Editing a nanobody against a Rhodococcus STAS domain

The target is a STAS domain-containing protein from Rhodococcus: MTQDSPASLATLLADPVDTPFDLRVSDGIVHVSGDIDLVTAPRLENTVRGAVTASTTVRLDLSGVEFFSSAGVTALENVLRDLPGGIEAVIAPSPRVMRTLTILGLDRSVPVVADAAELAPR

The starting nanobody, numbered sequentially along its chain, is: QVQLVETGGGLVQPGGSLKLSCAASGSVFSIVERGWYRQAPGKQRELVATMLGGGYTHSEDSVKGRFTISRDNAKNTVYLQMNSLKPEDTAVYYCNAYANLGGYKDYWGQGTQVTVSS

Here is the predicted structure of the unmutated complex.
Amino acid sequence: MTQDSPASLATLLADPVDTPFDLRVSDGIVHVSGDIDLVTAPRLENTVRGAVTASTTVRLDLSGVEFFSSAGVTALENVLRDLPGGIEAVIAPSPRVMRTLTILGLDRSVPVVADAAELAPR
Amino acid sequence: QVQLVETGGGLVQPGGSLKLSCAASGSVFSIVERGWYRQAPGKQRELVATMLGGGYTHSEDSVKGRFTISRDNAKNTVYLQMNSLKPEDTAVYYCNAYANLGGYKDYWGQGTQVTVSS
């Protein structure tokens, strides 16, 4: 048996079937749940960029996010750099996520609110 | 589980230095963030310094320029280098790990006392 399949590499690269990460776009709002880490941050970036392109501005609902890494902040900064003003506000980050956004300075680039009621209706 | 053990606390004069260590064991690959907190008598526990996911380090304004978090991955250990210590730095210092073991939880060490006094 001298022929090895790259099955182990393909398994390592396969997305988890039961991952809780999800992105839903509805009425100019991007709803995020699960984790934003090195694996999911590119998907967040692409989805937010697409939603901004389609709707000019979006609101980003982080109420379903339990972990938000520096890769996630980079992803949002990339969108804001390329599409200034495209993210109108970030809604309802948990205290842990809010701390990361504040430490990395995203709150100086986009409003971050604890409750969607702080924003005008769309 | 994740276990955290702090060492390096003690009594030091104002202007002195200490280096705290926090060794992690158990499910160390589940740890996504490490940090140092402190609790002074009569106060709530507060963040001092953190190492975020991706290795970005941060020290809070009250200690910026004086305290630095660092790591030794081979030992699964983070450090807090504390310079130019002041009496108001007196507190129990706790090391923290944020880890996903069937859900995200904060794990805490037992704490180590730092006392800055003439």
């Amino acid at each position: 048996m001298t022929q090895d399949s790259p099955a182990s590499l393909a398994t390592l690269l396969a997305d988890p079937v039961d991952t809780p990460f999800d992105l839903r776009v509805s009425d100019g709002i991007v709803h995020v749940s699960g984790d934003i880490d090195l694996v999911t941050a590119p998907r967040l970036e692409n989805t937010v960029r697409g939603a901004v392109t389609a709707s000019t501005t979006v609101r980003l609902d982080l109420s379903g996010v339990e972990f938000f890494s520096s890769a996630g902040v980079t992803a949002l900064e990339n969108v804001l750099r390329d599409l200034p003003g495209g993210i109108e506000a970030v809604i309802a980050p948990s205290p842990r996520v809010m701390r990361t956004l504040t430490i990395l300075g995203l709150d100086r680039s986009v409003p971050v609110v604890a409750d969607a009621a702080e924003l005008a209706p769309r | 589980q994740v276990q955290l053990v702090e060492t390096g606390g003690g009594l030091v004069q104002p202007g002195g230095s200490l280096k705290l260590s926090c060794a992690a064991s158990g499910s160390v690959f589940s740890i996504v963030e490490r940090g140092w907190y402190r609790q002074a008598p009569g106060k709530q526990r507060e963040l001092v310094a953190t190492m975020l996911g991706g290795g970005y380090t941060h020290s809070e304004d009250s200690v910026k320029g004086r305290f630095t978090i660092s790591r030794d991955n081979a030992k699964n250990t983070v450090y807090l280098q504390m310079n130019s210590l002041k009496p108001e730095d007196t507190a129990v210092y706790y090391c923290n790990a944020y880890a996903n073991l069937g859900g995200y939880k904060d794990y805490w060490g037992q704490g180590t006392q730092v006392t800055v006094s003439s």

All structures and binding effects described here are computed; none has been measured.

The first variant makes Gly53Glu and Gly54Ser in the binder's CDR2. Gly53 hydrogen-bonds through its backbone to target Ser70, which Gly54 only grazes. Which binds more tightly, this variant or the start? The variant does, by prediction, so both edits carry forward. Glu53 packs on target Phe67, Ser54 still grazes Ser70, and binder Tyr56 gains contact with target Ile103. The added packing may help, though neither edit is tested alone.

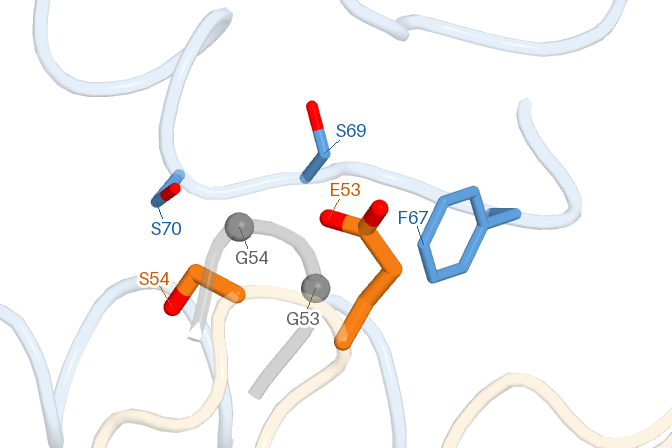
Gly53Glu and Gly54Ser near target Phe67, Ser69 and Ser70, with old side chains gray, new ones orange and target residues blue. In every panel, a dashed line is a polar contact in that particular model; the text follows the consensus of the predictions, so the two can differ.

Glu33Phe replaces a CDR1 residue that forms salt bridges with target Arg96 and Arg99, while Asn96Asp changes a CDR3 residue hydrogen-bonded to that same Arg96. Is the pair an upgrade over the best design so far? No, it is a large predicted downgrade and is discarded. No reliable pose emerges. Phenylalanine cannot form salt bridges, and the new aspartate apparently does not compensate.

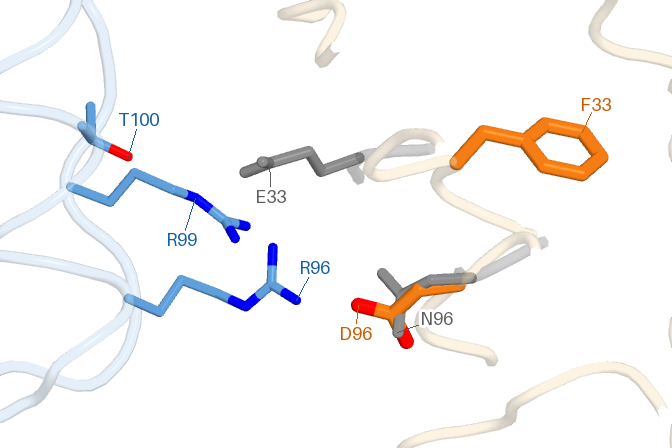
Glu33Phe and Asn96Asp laid onto the earlier pose, beside target Arg96, Arg99 and Thr100.

Tyr104Trp enlarges a CDR3 ring that hydrogen-bonds to target Asp35 and packs on Asp35, Glu66 and Phe67. Should it be avoided? No, it boosts predicted binding and joins the best design so far. Trp104 keeps the same contacts. Its indole still donates a hydrogen bond, and the broader ring probably covers this patch better.

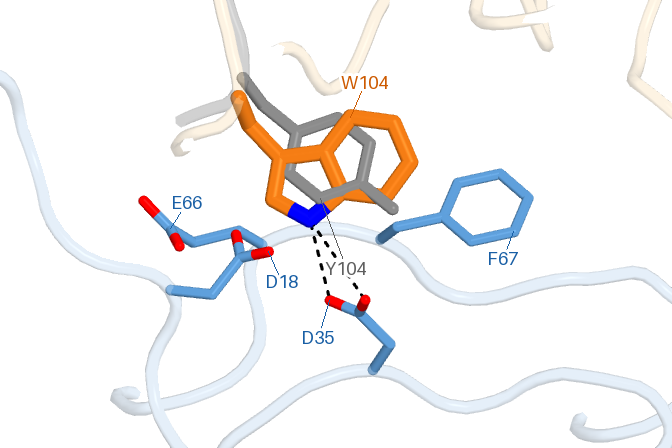
Tyr104Trp beside target Asp18, Asp35, Glu66 and Phe67.

Glu53Asp comes with Tyr98Ile in CDR3. Glu53 now packs on target Phe67 and Ser69 and hydrogen-bonds to Ser70, including its backbone. Tyr98 packs on target Arg96 and hydrogen-bonds to the Glu66 backbone. Does the pair compromise binding? Yes, severely in the prediction, and it is rejected. The binder's placement becomes uncertain. Aspartate may be too short to reach Ser70, isoleucine may be a poor substitute for a flat ring, or both.

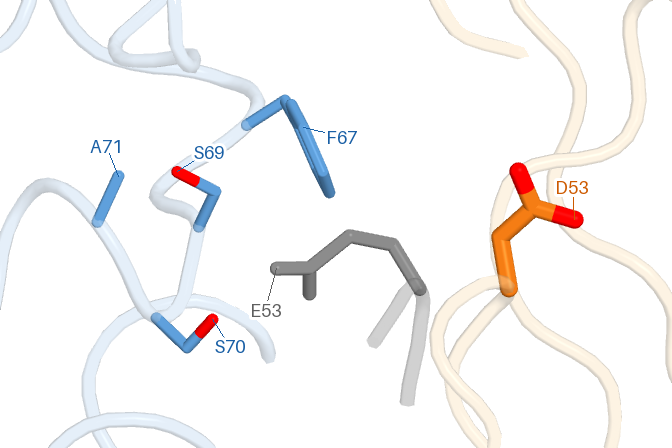
Glu53Asp laid onto the earlier pose, beside target Phe67, Ser69, Ser70 and Ala71.

Tyr56Val shrinks a CDR2 residue resting on target Ile103 and Leu104, and Tyr98Phe removes the hydroxyl from the ring that contacts target Glu66 and Arg96. Is binding unchanged? No, predicted binding goes up, and both edits are kept. Val56 packs on Leu104, binder Leu52 picks up Ile103, and Phe98 stays against Arg96 without the bond to Glu66. That bond seems dispensable, and the nonpolar CDR2 residues may fit the target helix better, but the credit cannot be divided.

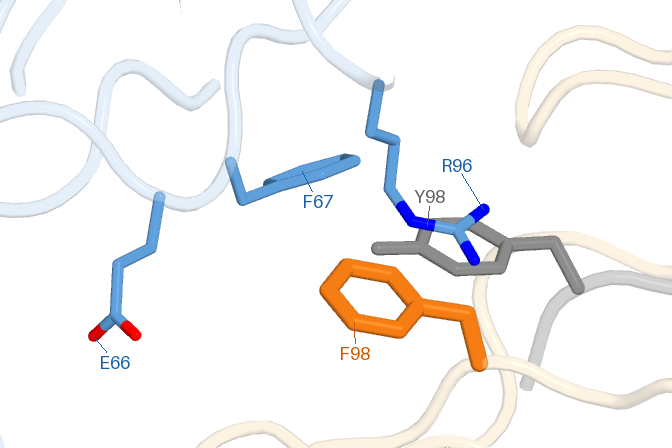
Tyr98Phe beside target Glu66, Phe67 and Arg96.

Thr50Ser trims a CDR2 residue in faint contact with target Arg99 and Ile103. Which binds more tightly, the variant or the best design so far? The latter is predicted to, so Thr50 stays. Ser50 makes the same faint contacts, but framework Tyr37 loses its hydrogen bond to target Arg99, suggesting an indirect effect.

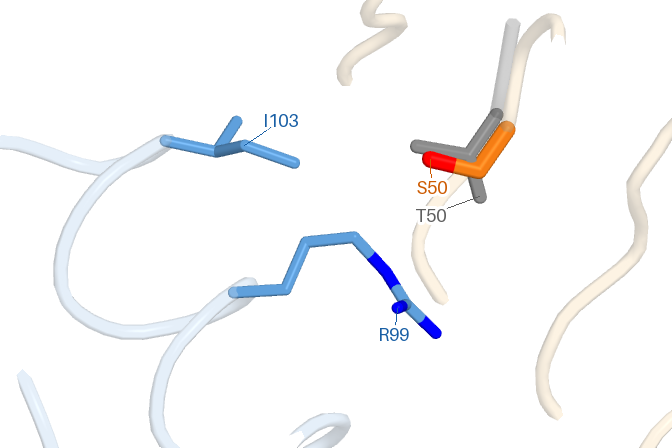
Thr50Ser beside target Arg99 and Ile103.

Glu53Ser shortens the residue contacting target Phe67, Ser69 and Ser70, and Trp104Tyr restores the original ring against target Asp35, Glu66 and Phe67. Is this an upgrade? No, it is a predicted downgrade and is set aside. Tyr104 keeps those contacts, but Ser53 only brushes Phe67. Binder Glu33 gains packing on Phe67, while Glu33 and Tyr37 lose their bonds to target Arg99 and binder Asn100 loses its bond to target Asp18. Tyrosine already fared worse than tryptophan, and serine's short reach probably adds to the cost.

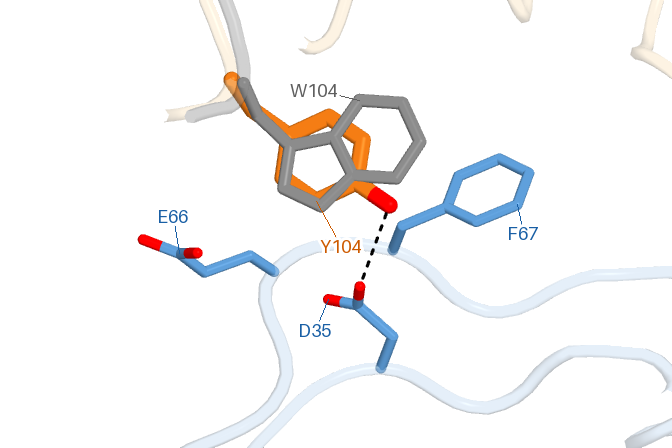
Trp104Tyr beside target Asp35, Glu66 and Phe67.

Val32Leu lengthens a CDR1 residue packed on target Phe67. Should it be avoided? Yes, predicted binding drops, so Val32 remains. Leu32 still meets Phe67, and binder Glu33 now does too, but the same bonds to target Arg99 and Asp18 disappear. The extra bulk may nudge neighboring residues out of place.

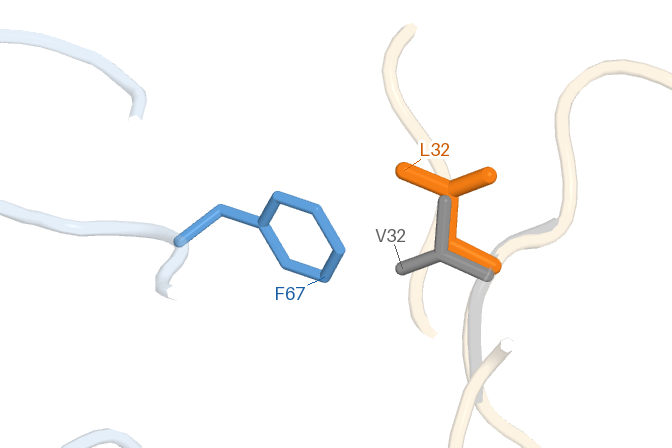
Val32Leu beside target Phe67.

Ser54Thr alters the residue grazing target Ser70, and Val56Ser makes the one packed on target Leu104 polar. Do they compromise binding? Yes, the predicted loss is large, and neither is kept. The pose shifts, Thr54 finds no stable contact, and Ser56 only skims target Ile103 and Leu104. Binder Glu53 loses its packing and its bond to the Ser70 backbone. Serine is probably a poor partner for this nonpolar patch, though Thr54 may share the blame.

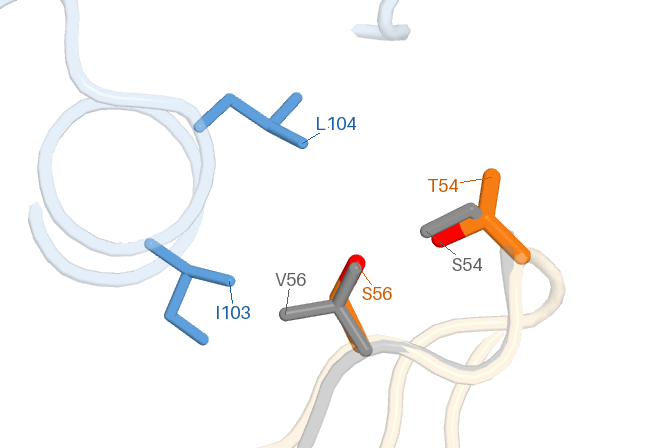
Val56Ser and Ser54Thr, with the old binder laid onto the new pose, beside target Ile103 and Leu104.

Phe98Ile removes the ring on target Arg96, and Gly102Glu adds an acid where CDR3 lightly touches target Val17 and Asp18. Is binding unchanged? No, predicted binding falls sharply, and the pair is dropped. There is no dependable pose. Both variants with Ile98 fare this way, hinting that the ring matters, but Glu102 could also repel Asp18.

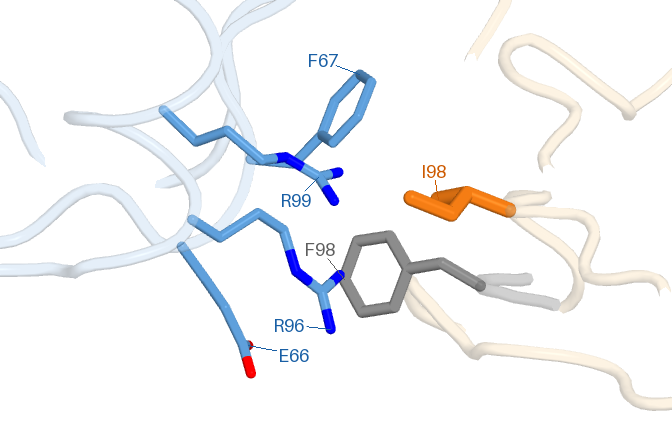
Phe98Ile beside target Glu66, Phe67, Arg96 and Arg99.

Leu52Ser changes the CDR2 residue packed on target Ile103 and Leu104, while Trp104Tyr again changes the ring on target Asp35, Glu66 and Phe67. Which binds more tightly, the variant or the best design so far? The existing design wins by a wide predicted margin and stays. The variant has no convincing pose. Since Tyr104 supports a pose in other designs, losing leucine's nonpolar packing is the likelier main cause.

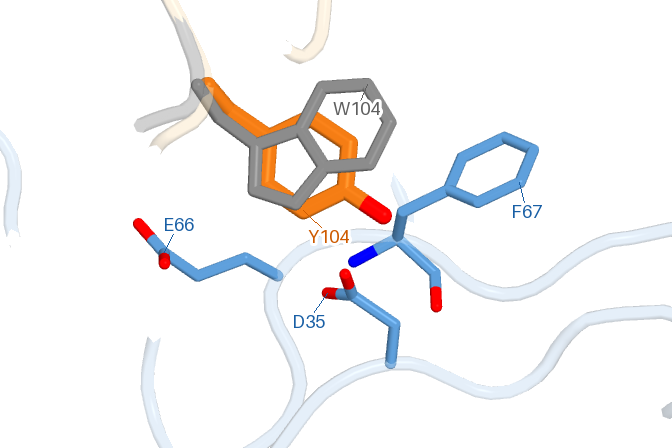
Trp104Tyr laid onto the earlier pose, beside target Asp35, Glu66 and Phe67.

Glu33Trp alone replaces the acid that packs on target Arg96 and pairs with both Arg96 and Arg99. Is it an upgrade? No, it is a steep predicted downgrade, and Glu33 stays. The binder cannot be placed with confidence. As with phenylalanine, a bulky neutral ring seems unable to replace a negative charge beside these arginines.

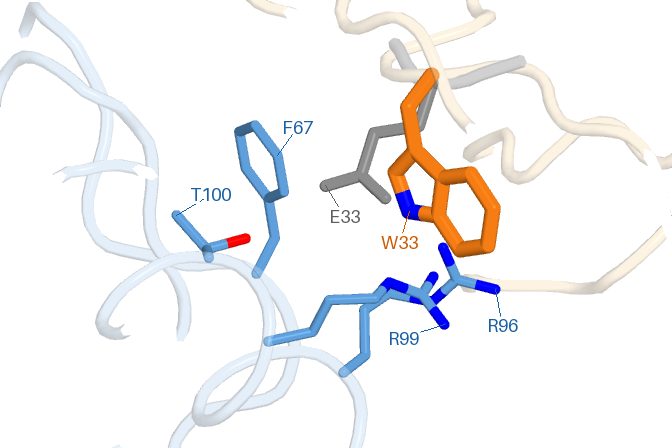
Glu33Trp laid onto the earlier pose, beside target Phe67, Arg96, Arg99 and Thr100.

Glu53Phe puts a ring where glutamate meets target Phe67, Ser69 and Ser70. Should it be avoided? Yes, predicted binding drops heavily, so Glu53 stays. The pose moves, Phe53 makes no lasting contact, and binder Tyr37 loses its bond to target Arg99. Despite the nearby Phe67, this site appears to favor a long side chain that accepts hydrogen bonds.

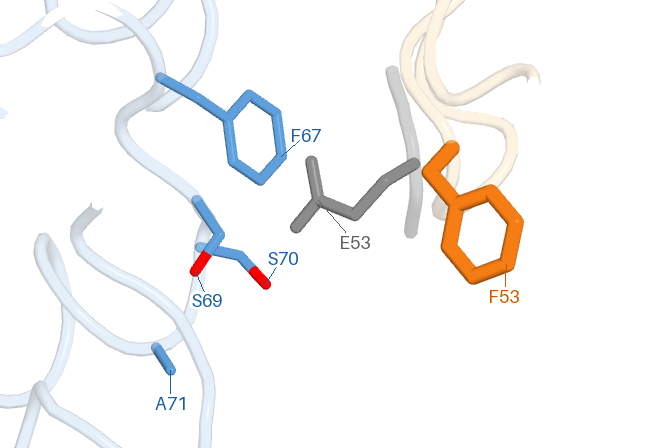
Glu53Phe beside target Phe67, Ser69, Ser70 and Ala71.

Thr50Ala revisits the residue lightly touching target Arg99 and Ile103. Does it compromise binding? No, predicted binding is about the same, and without a gain Thr50 is retained. Ala50 has no consistent target contact, so threonine's touch seems to add little. The direct contacts do not explain why serine costs more than alanine.

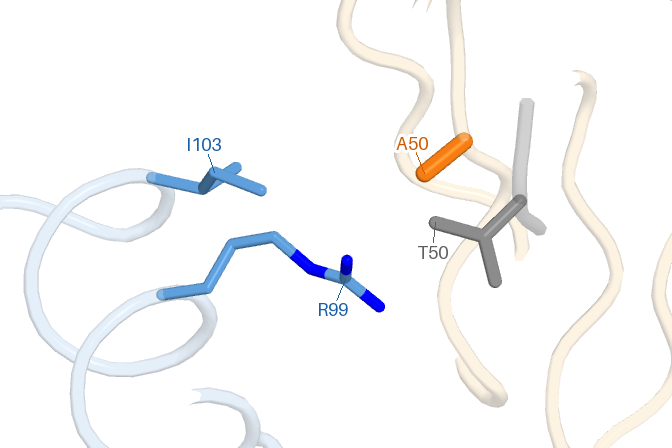
Thr50Ala beside target Arg99 and Ile103.

Phe98Trp enlarges the ring on target Arg96, and Trp104Asn removes the one on target Asp35, Glu66 and Phe67. Is binding unchanged? No, it falls greatly in the prediction, and both edits are discarded. In a shifted pose, Trp98 packs on target Phe67, Phe68 and Arg96, and binder Val32 and Asn100 find new partners. However, Asn104 has no steady contact, and binder Glu53 loses much of its hold. The new contacts apparently cannot offset these losses, and either edit may drive the shift.

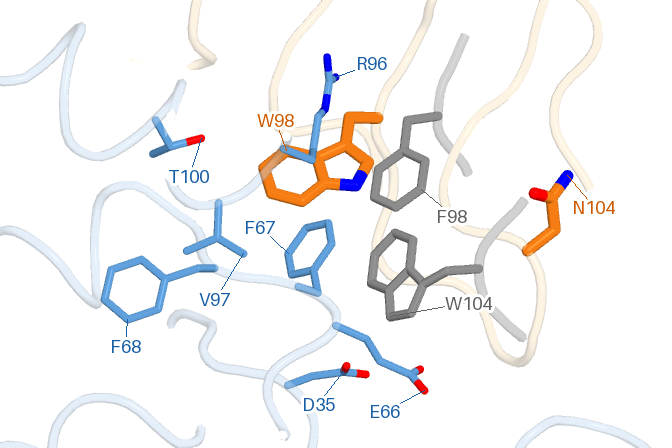
Phe98Trp and Trp104Asn among target Asp35, Glu66, Phe67, Phe68, Arg96, Val97 and Thr100.

Leu52Met changes the residue on target Ile103 and Leu104, and Ser54Lys lengthens the one grazing target Ser70. Which binds more tightly, the variant or the best design so far? The latter, by a large predicted margin, so it stands. The pose shifts, with Met52 on target Thr100 and Ile103 and Lys54 still grazing Ser70. Binder Tyr37, Glu53 and Val56 lose contacts with target Arg99, Phe67 and Leu104, respectively. Leucine's branched shape may matter, although lysine could also be responsible.

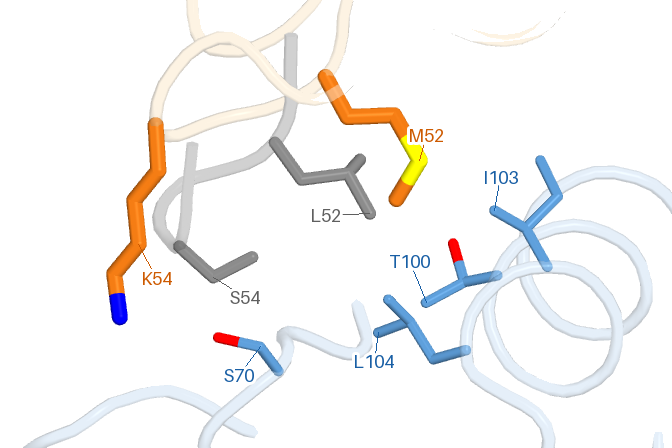
Leu52Met and Ser54Lys beside target Ser70, Thr100, Ile103 and Leu104.

Arg34Met changes a CDR1 residue with no regular target contact, and Trp104Phe changes the ring hydrogen-bonded to target Asp35. Is this an upgrade? No, it is a major predicted downgrade and is rejected. No trustworthy pose results. Phenylalanine cannot donate that hydrogen bond, but Arg34 might also support the binder's own shape.

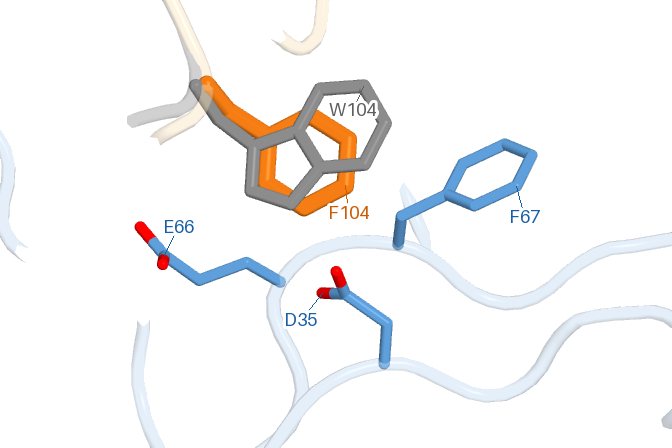
Trp104Phe laid onto the earlier pose, beside target Asp35, Glu66 and Phe67.

Glu33Trp removes the salt bridges to target Arg96 and Arg99, this time with Trp104Lys replacing the ring on target Asp35, Glu66 and Phe67. Should the pair be avoided? Yes, predicted binding drops steeply, and neither edit is kept. The pose is again uncertain. Glu33Trp does this alone, so the result says little about lysine beside those target acids.

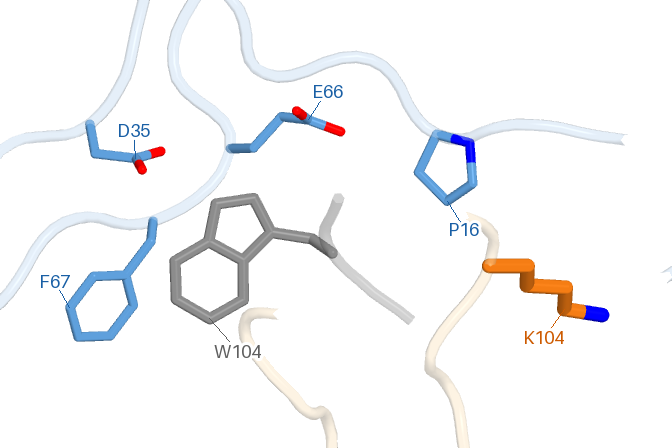
Trp104Lys laid onto the earlier pose, beside target Pro16, Asp35, Glu66 and Phe67.

The best design overall carries Gly53Glu, Gly54Ser, Tyr56Val, Tyr98Phe and Tyr104Trp. It has a confidently modelled interface and is predicted to bind far better than the start.

Its sequence is: QVQLVETGGGLVQPGGSLKLSCAASGSVFSIVERGWYRQAPGKQRELVATMLESGVTHSEDSVKGRFTISRDNAKNTVYLQMNSLKPEDTAVYYCNAFANLGGWKDYWGQGTQVTVSS

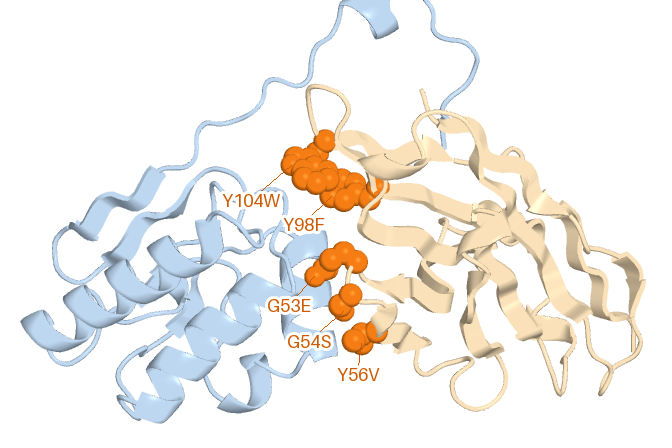
The final complex, with the target pale blue, the binder pale orange and side chains that differ from the start as orange spheres.

The predictions favor a binder that meets the target's helical Arg96 and Arg99 with acids, here Glu33 and Asp106, supported by Tyr37 and Leu47 at Arg99 and a flat ring, Phe98, on Arg96. Target Ile103 and Leu104 suit nonpolar partners such as binder Leu52 and Val56, with His58 alongside. Around target Phe67, the preference is for a compact Val32, a Glu53 long enough to hydrogen-bond to target Ser70, and a broad Trp104 that donates a hydrogen bond to target Asp35.

Single edits argue against tryptophan at binder position 33, phenylalanine at 53, leucine at 32 and serine at 50. Paired edits suggest, less firmly, avoiding serine at 52 or 56, shorter side chains at 53, isoleucine at 98, and anything at 104 that gives up the ring or its hydrogen bond.